The target is a putative enzyme related to lactoylglutathione lyase, from Actinomycetes.

Target sequence: MITGVAKVVVPVDDQERAKQFWTGAIGFNVVMDEVHGDERWIEVEAPDRSVVLVLSRRPSDEPRRQVPAALPHSNVFLTCEDIEQTYAELTGRGVRFPTPPAEMHFGMWSMFEDWEGTRFALGQWGSPSA

Starting antibody Fv, numbered sequentially along each chain: VH: QVQLVQSGAEVKKPGSSVKVSCKASGYTSKFSFDHWVRQAPGQGLEWIGYIFPAKNAPEYNQKFKDKATITADESTNTAYMELSSLRSEDTAVYYCARIYPHRRYWGQGTLVTVSS VL: DIQMTQSPSTLSASVGDRVTITCSASSSNIDVHWYQQKPGKAPKLLIYTTSKLQSGVPARFSGSGSGTEFTLTISSLQPDDFATYYCHQQDFFSSTFGQGTKVEVK

Predicted starting complex, target first:
Amino acid sequence: MITGVAKVVVPVDDQERAKQFWTGAIGFNVVMDEVHGDERWIEVEAPDRSVVLVLSRRPSDEPRRQVPAALPHSNVFLTCEDIEQTYAELTGRGVRFPTPPAEMHFGMWSMFEDWEGTRFALGQWGSPSA
Amino acid sequence: QVQLVQSGAEVKKPGSSVKVSCKASGYTSKFSFDHWVRQAPGQGLEWIGYIFPAKNAPEYNQKFKDKATITADESTNTAYMELSSLRSEDTAVYYCARIYPHRRYWGQGTLVTVSS
Amino acid sequence: DIQMTQSPSTLSASVGDRVTITCSASSSNIDVHWYQQKPGKAPKLLIYTTSKLQSGVPARFSGSGSGTEFTLTISSLQPDDFATYYCHQQDFFSSTFGQGTKVEVK
């Protein structure tokens, strides 16, 4: 039987930039960076070890998905304990937020972009402040 | 709100070093990033680097990686920048800036003059 | 690093003129910030995140742009606006100022 989700693929145009962004800006940890033939395999892990992202080179012939401006490109929805602090830290490191933190009925919602304009959802789904 | 006060002007000989301080007063926040920017006489602004004091994590413009050392003392709310192996082309006004998401505060600048 | 190129380098203008300064970036997916600097003074933030007016800055200043092209506009130049203007970007990989645009009395 299937027992879980092992890894999520994040397509990127530059694997070295992706590694630097996800570790230096976002705070994930490198758990693998290996070359197998002409392929480079990079894995970065969330600080709580909940998910591993595979930073995979986007094929040059793969069409870019069109996504409405209100929605993230990625299927990975990120969380944090304090969205205002995380927003300040990420913007201070130069991360763009096309959607700054805003209150929604389900909690706090935001979207940030990587260097190529891929949008990722970032939310505070619990209430750790107070 | 936030006020940044830098240390006074310095006159240094080539080959020496200088350490510039930048003390913040007023409202403070763990969200701030302390930047260093220089401006040579008659020239534009040039970014040197920053530090995130909460994590003691400096980042540098590659041009200044072997020239500048940025540190911070969170207990005194003070950032520092040390310049080593000074040369005449290092003569400039050096600014500190504290950057929040919606606000940016600048120090008054520190003139460093390098001459024999 | 992302290069920021301002145009023009120098601009002669009279009080009341509409002034437009442009900034071209070597890469997209950035925000641009605009600073004013007068001789002997620290830079002063005017516009952040491309188009947001900083608190206390007169409404005659505005910013716009997207992609690689950004503008600062002064709708009606005032005597206090003769200064040098810089565009600035910061992404995770770099922080870059444009070379500056001096706005001087015609």
């Amino acid at each position: 039987m299937i027992t879980g989700v092992a890894k999520v693929v994040v397509p990127v145009d530059d694997q070295e930039r992706a590694k630097q962004f996800w570790t230096g800006a976002i705070g994930f940890n490198v758990v693998m960076d290996e070359v197998h033939g002409d392929e480079r395999w990079i894995e970065v892990e969330a600080p709580d070890r909940s998910v591993v992202l595979v930073l995979s080179r986007r094929p040059s012939d793969e069409p870019r998905r069109q996504v409405p401006a209100a929605l993230p490109h990625s299927n990975v929805f990120l969380t944090c304990e304090d969205i205002e602090q995380t927003y300040a830290e990420l913007t201070g490191r130069g991360v763009r937020f096309p959607t700054p933190p805003a209150e929604m009925h389900f909690g706090m919602w935001s979207m940030f972009e990587d260097w190529e304009g891929t949008r990722f959802a970032l939310g505070q789904w619990g209430s750790p402040s107070a | 709100q936030v006020q940044l006060v830098q240390s006074g002007a310095e006159v240094k000989k080539p080959g020496s070093s200088v350490k510039v301080s930048c003390k913040a007063s007023g409202y403070t926040s763990k969200f701030s990033f302390d930047h260093w920017v220089r401006q040579a006489p008659g020239q534009g602004l040039e970014w040197i680097g920053y530090i995130f004091p909460a994590k003691n994590a400096p980042e540098y413009n590659q041009k200044f990686k072997d020239k500048a050392t940025i540190t911070a003392d969170e207990s005194t709310n003070t950032a520092y920048m040390e310049l080593s192996s000074l040369r005449s082309e290092d003569t400039a006004v050096y600014y500190c800036a504290r950057i929040y998401p919606h606000r940016r505060y600048w120090g008054q600048g520190t003139l460093v003059t390098v001459s024999s | 690093d992302i290069q920021m190129t301002q145009s023009p380098s120098t601009l002669s203008a009279s009080v009341g003129d509409r002034v437009t300064i442009t900034c071209s970036a070597s890469s997209s997916n950035i925000d641009v910030h605009w600073y004013q600097q007068k001789p002997g003074k620290a830079p002063k933030l005017l516009i952040y995140t491309t188009s947001k007016l900083q608190s206390g800055v007169p409404a005659r200043f505005s910013g716009s742009g997207s992609g690689t092209e950004f503008t600062l506009t002064i709708s009606s130049l005032q005597p206090d606006d003769f200064a040098t203007y810089y565009c600035h970007q910061q992404d995770f990989f770099s922080s870059t100022f444009g070379q500056g645009t001096k706005v001087e009395v015609k």

All structures and binding outcomes here are computed, with no measurements behind them.

## Light-chain 92

Would valine in place of light-chain Phe92 tighten or loosen the grip on the target? Tighten it, by prediction. In CDR-L3, phenylalanine lies against target Gln20, Phe21, Gly24 and Ala25, with a backbone hydrogen bond to Arg93. Valine gives up that bond and settles among Phe21, Ala25 and Val95, so a compact hydrophobic group may fit this patch better. This mutant becomes the working design.

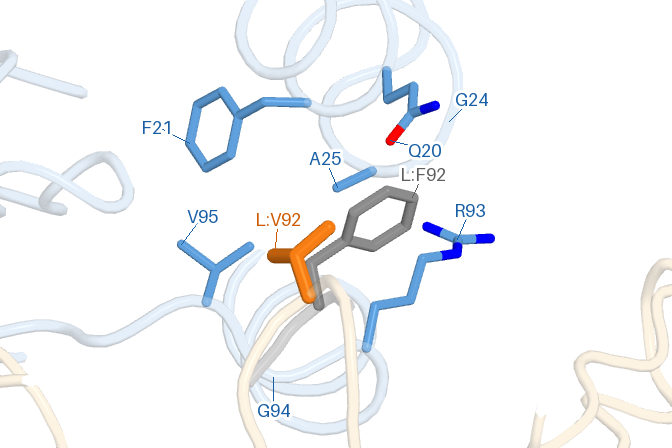
Light-chain Phe92 (old side chain, gray) and valine (new, orange) near target Phe21, Ala25 and Val95 (blue). Throughout, dashed lines are the polar contacts of just the one model drawn; a bond that most other predictions lack is treated as absent in the text.

## Heavy-chain 52

Does tyrosine in place of heavy-chain Phe52 make this antibody a weaker binder? No, a stronger one is predicted. The CDR-H2 ring already rests on Glu89, in a target helix. Tyrosine keeps that contact and adds a hydrogen bond to the glutamate, the likely source of the gain. The mutation is kept.

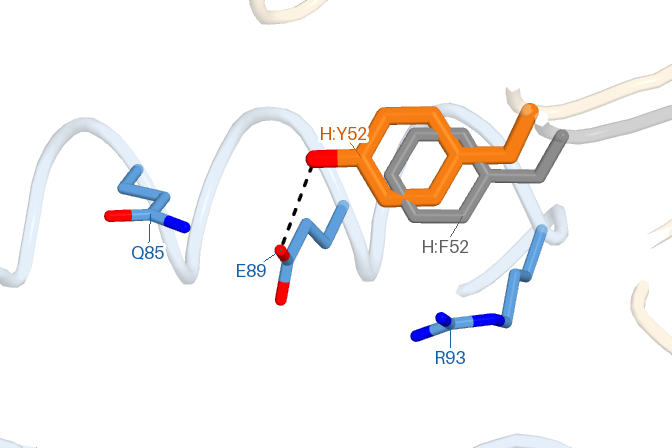
Tyrosine in place of heavy-chain Phe52, near target Glu89.

## Heavy-chain 31

Does tyrosine in place of heavy-chain Phe31 reduce affinity? No, predicted affinity seems steady. Either ring in this CDR-H1 position covers target Gln85 and Ala88, and the hydroxyl finds no partner. Heavy-chain Lys55 loses its salt bridge to target Glu89, at little apparent cost. The working design keeps phenylalanine.

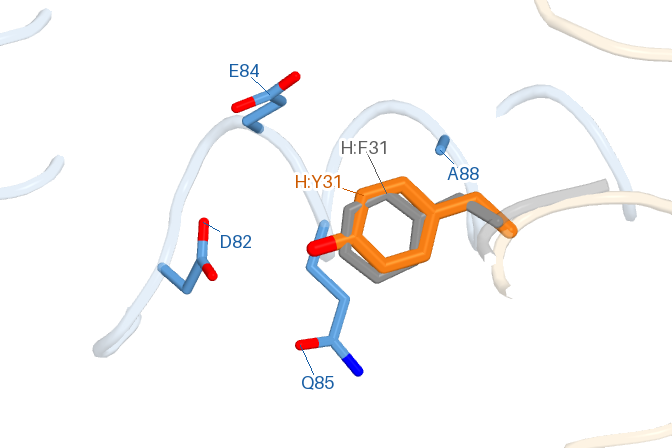
Tyrosine in place of heavy-chain Phe31, near target Gln85 and Ala88.

## Heavy-chain 52

Would proline in place of heavy-chain Tyr52 tighten or loosen the grip? Loosen it, the modelling suggests. Proline only grazes target Arg93, and the lost packing and hydrogen bond with Glu89 probably matter. The heavy-chain Lys55 salt bridge also goes, as does a hydrogen bond from light-chain Asn29 to the backbone of target Trp115. Tyrosine stays.

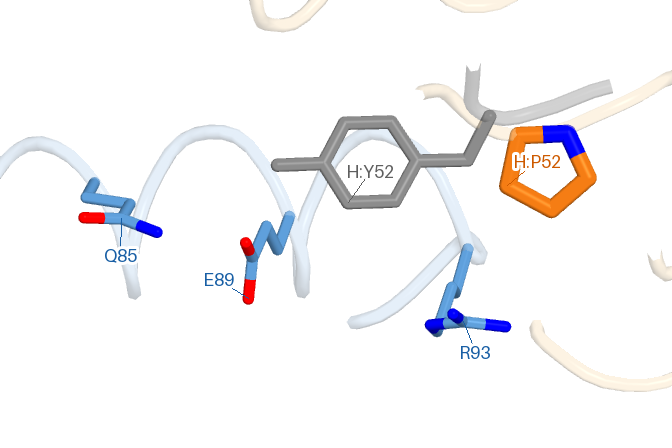
Proline in place of heavy-chain Tyr52, near target Glu89 and Arg93.

## Heavy-chain 52, light-chain 30 and 31

Do alanine in place of heavy-chain Tyr52, valine in place of light-chain Ile30 and alanine in place of light-chain Asp31 make a weaker binder? Yes, far weaker in prediction, and no reliable pose emerges. The alanines remove the groups that bond to target Glu89 and form a salt bridge with Arg96, which Ile30 only brushes. Either loss could matter, and none of the mutations is kept.

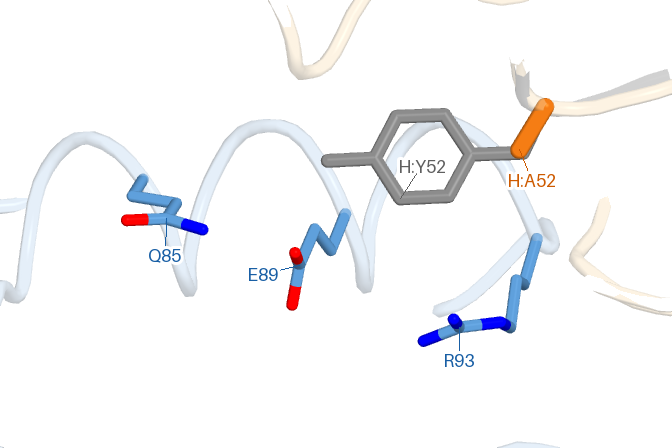
Alanine in place of heavy-chain Tyr52, overlaid on the earlier pose near target Glu89.

## Heavy-chain 33, light-chain 30 and 93

Do arginine in place of heavy-chain Phe33, threonine in place of light-chain Ile30 and leucine in place of light-chain Phe93 reduce affinity? Yes, predicted affinity seems to fall sharply, and the pose is uncertain. Phe33 had covered target Glu89, Gly92 and Arg93, while Phe93 met Arg17, Gln20 and Trp115. Losing both rings and bringing positive charge near Arg93 could each contribute. The working design stands.

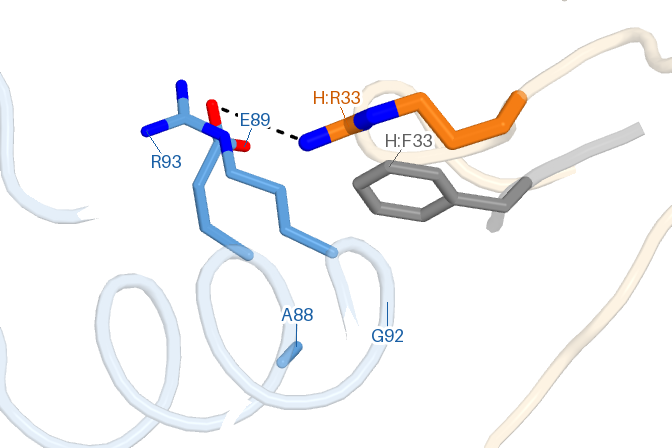
Arginine in place of heavy-chain Phe33, near target Glu89, Gly92 and Arg93.

## Heavy-chain 31, 57 and 101

Would leucine in place of Phe31, glutamate in place of Ala57 and valine in place of Pro101, all heavy-chain mutations, tighten or loosen the grip? Tighten it, as computed. Leucine retains the contacts with target Gln85 and Ala88, and valine, in CDR-H3, those with Tyr87 and Ala88. Glutamate forms a salt bridge with target Arg93, where alanine had no lasting contact. Light-chain Asn29 trades its bond to target Trp115 for packing against Gly117. The new charge pair is a plausible explanation, though untested alone. All three mutations enter the working design.

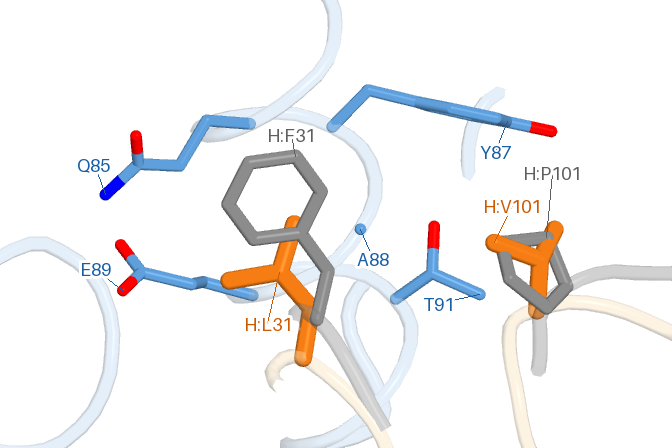
Valine in place of heavy-chain Pro101 and leucine in place of heavy-chain Phe31, near target Gln85, Tyr87 and Ala88.

## Light-chain 93

Does lysine in place of light-chain Phe93 make a weaker binder? Yes, a much weaker one is expected. The ring's contacts with target Arg17, Gln20 and Trp115 vanish, and lysine finds no stable partner. Light-chain Val92 also leaves target Phe21 and Val95, despite a few new contacts nearby. The ring may help seat the whole loop, and it stays.

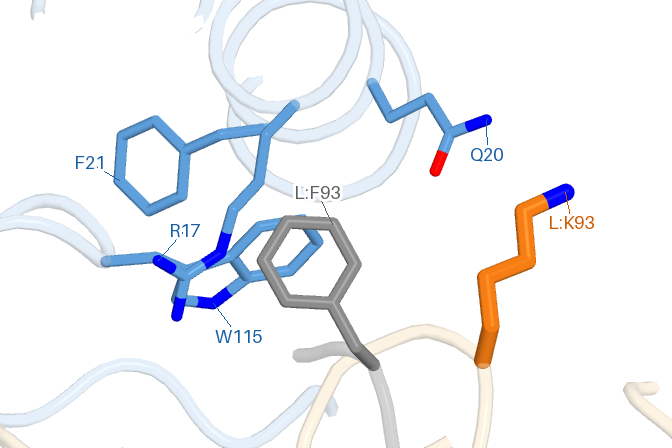
Lysine in place of light-chain Phe93, near target Arg17, Gln20 and Trp115.

## Heavy-chain 33, light-chain 28 and 93

Do isoleucine in place of heavy-chain Phe33, tyrosine in place of light-chain Ser28 and valine in place of light-chain Phe93 reduce affinity? Yes, computed affinity seems to drop steeply, with no dependable pose. Two flat rings become smaller branched groups, and a bulky ring arrives where serine skimmed target Trp115. Lost packing or crowding could be responsible. The mutant is set aside.

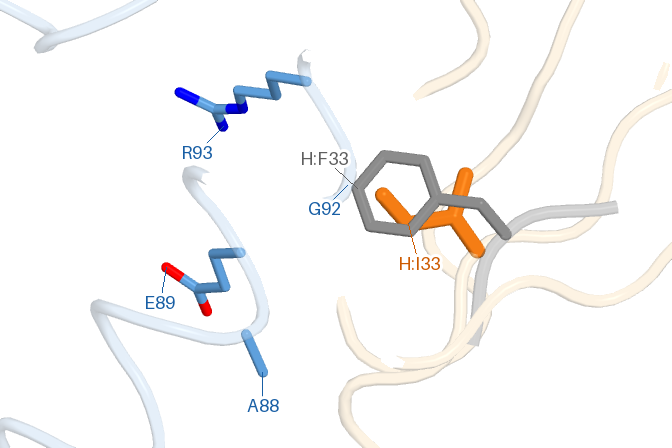
Isoleucine in place of heavy-chain Phe33, near target Glu89, Gly92 and Arg93.

## Heavy-chain 50

Would proline in place of heavy-chain Tyr50 tighten or loosen the grip? Loosen it, according to the prediction. Tyrosine makes only glancing contact with target Gly92 and Arg93, and proline none that lasts. The pose shifts: heavy-chain Tyr52 leaves target Glu89, while heavy-chain Lys30 and Ser32 gain hydrogen bonds to that helix. Tyr50 may support its neighbours, or proline may distort the backbone. Tyrosine remains.

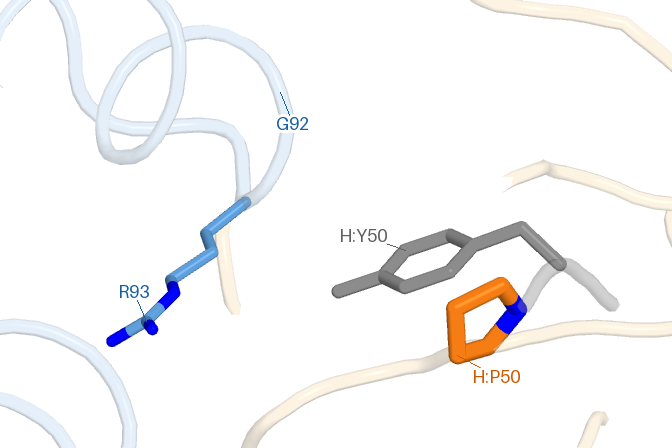
Proline in place of heavy-chain Tyr50, near target Gly92 and Arg93.

## Heavy-chain 31 and 50, light-chain 93

Do isoleucine in place of heavy-chain Leu31, glycine in place of heavy-chain Tyr50 and tyrosine in place of light-chain Phe93 make a weaker binder? Yes, far weaker by prediction, with no trustworthy pose. Glycine removes a possibly supporting ring, isoleucine reshapes the group against target Ala88, and tyrosine adds a hydroxyl to the ring that met Trp115. Their effects cannot be separated, and none is adopted.

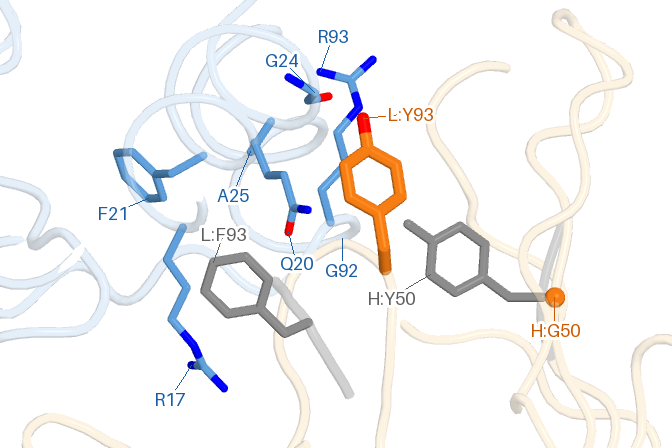
Tyrosine in place of light-chain Phe93 and glycine in place of heavy-chain Tyr50, overlaid on the earlier pose near target Arg17, Gln20, Gly92 and Arg93.

## Heavy-chain 52, light-chain 31 and 91

Do lysine in place of heavy-chain Tyr52, glutamate in place of light-chain Asp31 and tyrosine in place of light-chain Asp91 reduce affinity? Yes, modelled affinity seems to decrease greatly, and the pose is unresolved. The mutations remove the ring on target Glu89, lengthen the acid paired with Arg96 and add bulk where Asp91 grazed Arg93 and Gly94. Any could disturb the fit, so the cause stays open. The working design is unchanged.

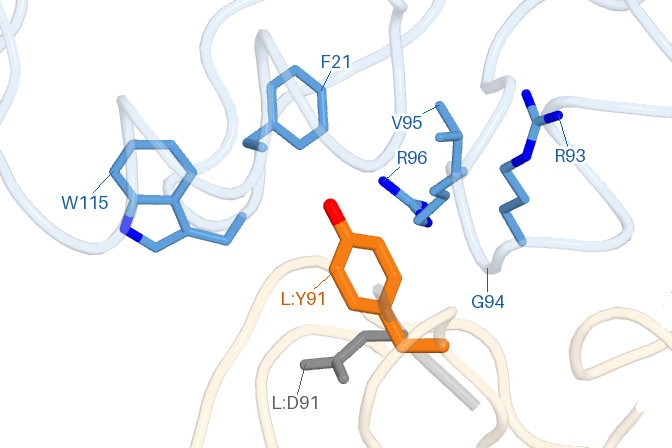
Tyrosine in place of light-chain Asp91, overlaid on the earlier pose near target Arg93 and Gly94.

## Heavy-chain 52 and 55, light-chain 92

Would histidine in place of heavy-chain Tyr52, arginine in place of heavy-chain Lys55 and serine in place of light-chain Val92 tighten or loosen the grip? Loosen it greatly, the computation indicates. Arginine, like lysine, pairs with target Glu89 while sitting near the like-charged Arg93. But histidine loses the hydrogen bond to Glu89, and small, polar serine only skims Phe21 and Ala25. These two losses probably dominate, and nothing is carried forward.

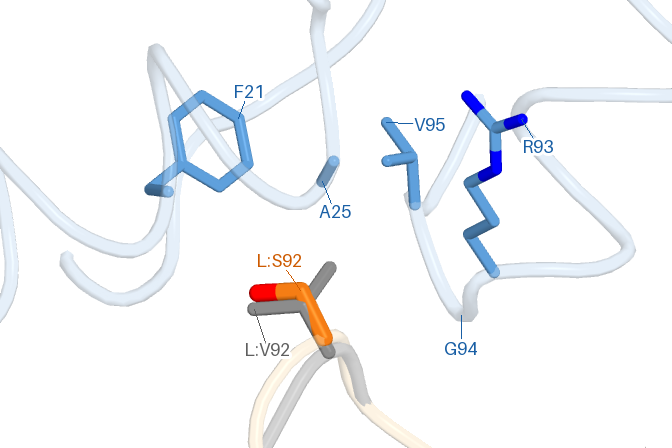
Serine in place of light-chain Val92, near target Phe21, Ala25 and Val95.

## Heavy-chain 33

Does tyrosine in place of heavy-chain Phe33 make a weaker binder? No, predicted binding is about the same. The ring still covers target Glu89, Gly92 and Arg93, and gains a hydrogen bond to the Glu89 backbone. That bond may merely repay the cost of taking the hydroxyl out of water. Phenylalanine is retained.

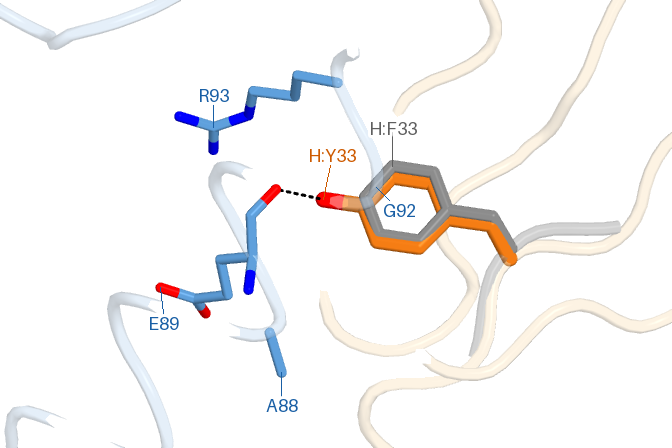
Tyrosine in place of heavy-chain Phe33, near target Glu89, Gly92 and Arg93.

## Light-chain 92

Does isoleucine in place of light-chain Val92 reduce affinity? No, computed affinity seems steady. Isoleucine keeps the contacts with target Phe21, Ala25 and Val95 and also reaches Gly94. The patch apparently accepts one more carbon without rewarding it, so valine stays.

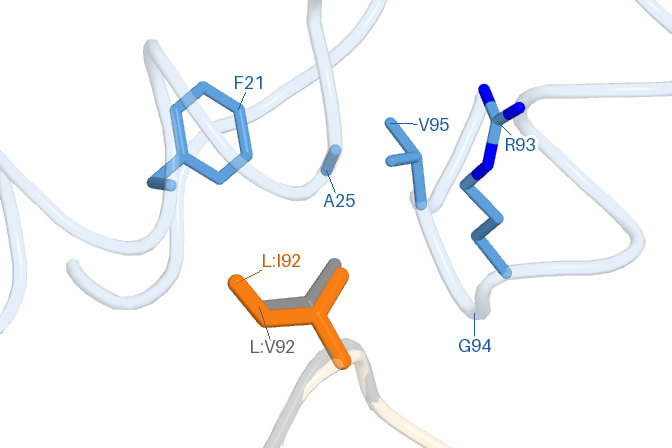
Isoleucine in place of light-chain Val92, near target Phe21, Ala25, Gly94 and Val95.

## Light-chain 93

Would threonine in place of light-chain Phe93 tighten or loosen the grip? Loosen it markedly, by prediction. Threonine loses target Arg17 and hardly reaches Gln20 or Trp115. As with lysine, light-chain Val92 slips off target Phe21 and Val95, and light-chain Gln90 off Gly94. The repeated pattern suggests that the ring positions its neighbours. The working design keeps it.

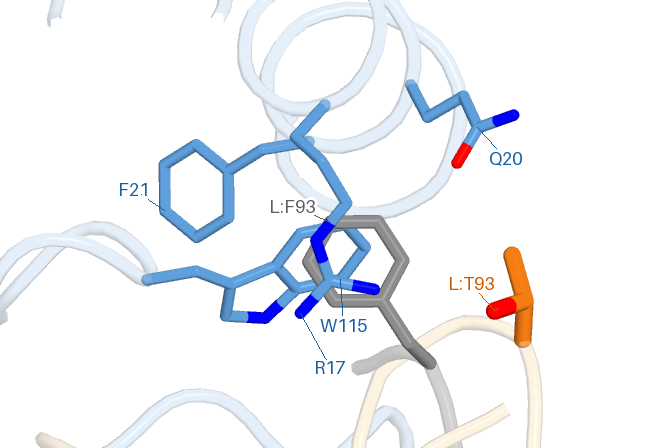
Threonine in place of light-chain Phe93, near target Arg17, Gln20 and Trp115.

## Light-chain 90

Does valine in place of light-chain Gln90 make a weaker binder? Yes, weaker in the model. Glutamine lies against target Gly94 and hydrogen-bonds to the backbone of Gly92, near the helix's end. Shorter, nonpolar valine cannot make that bond and just brushes Gly94, which probably explains the decline. Light-chain Phe93 also shifts from target Arg17 toward Gly24. Glutamine stays.

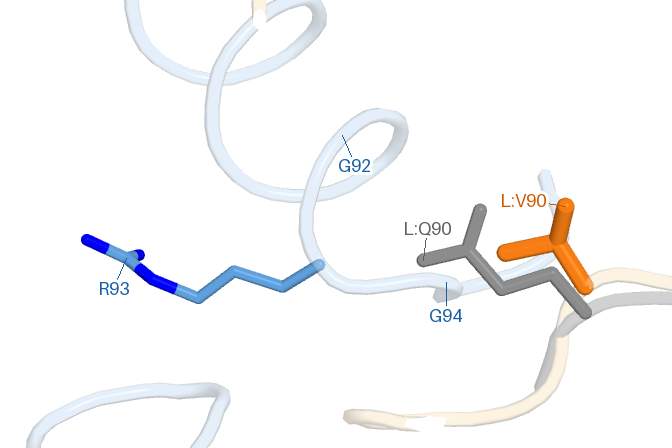
Valine in place of light-chain Gln90, near target Gly92 and Gly94.

## What the target wants

The best design carries light-chain Val92 and heavy-chain Leu31, Tyr52, Glu57 and Val101, and is predicted to bind far better than the start.

Its sequence: VH: QVQLVQSGAEVKKPGSSVKVSCKASGYTSKLSFDHWVRQAPGQGLEWIGYIYPAKNEPEYNQKFKDKATITADESTNTAYMELSSLRSEDTAVYYCARIYVHRRYWGQGTLVTVSS VL: DIQMTQSPSTLSASVGDRVTITCSASSSNIDVHWYQQKPGKAPKLLIYTTSKLQSGVPARFSGSGSGTEFTLTISSLQPDDFATYYCHQQDVFSSTFGQGTKVEVK

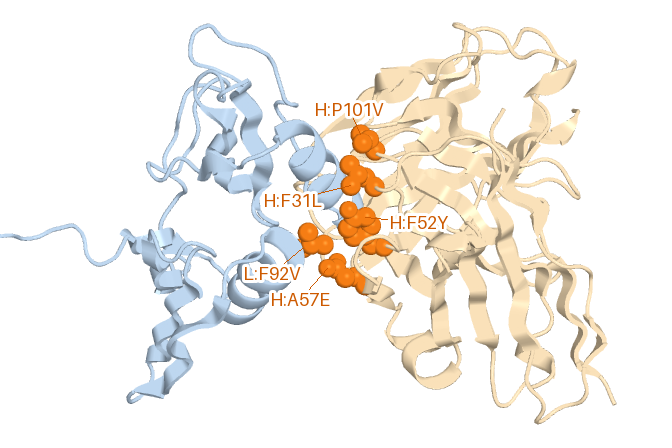
The final complex, with the target pale blue, the binder pale orange and side chains that differ from the start as orange spheres.

On the light chain, the predictions favor phenylalanine at 93 against target Arg17, Gln20 and Trp115, and valine or isoleucine at 92 against Phe21, Ala25 and Val95. They favor glutamine at 90 for the target's Gly92 backbone. Light-chain Asp31 pairs with target Arg96, though it is never changed alone.

On the heavy chain, they favor tyrosine at 52 for target Glu89 and accept phenylalanine or tyrosine at 33. Glu57, opposite target Arg93, and the hydrophobic Leu31 and Val101, around Ala88, are supported only as a set.

The predictions argue against proline at heavy-chain 50 or 52, lysine or threonine at light-chain 93, and valine at light-chain 90. An added hydroxyl is no general remedy: tyrosine improves on phenylalanine at heavy-chain 52, where it bonds to target Glu89, but brings no computed gain at heavy-chain 31 or 33.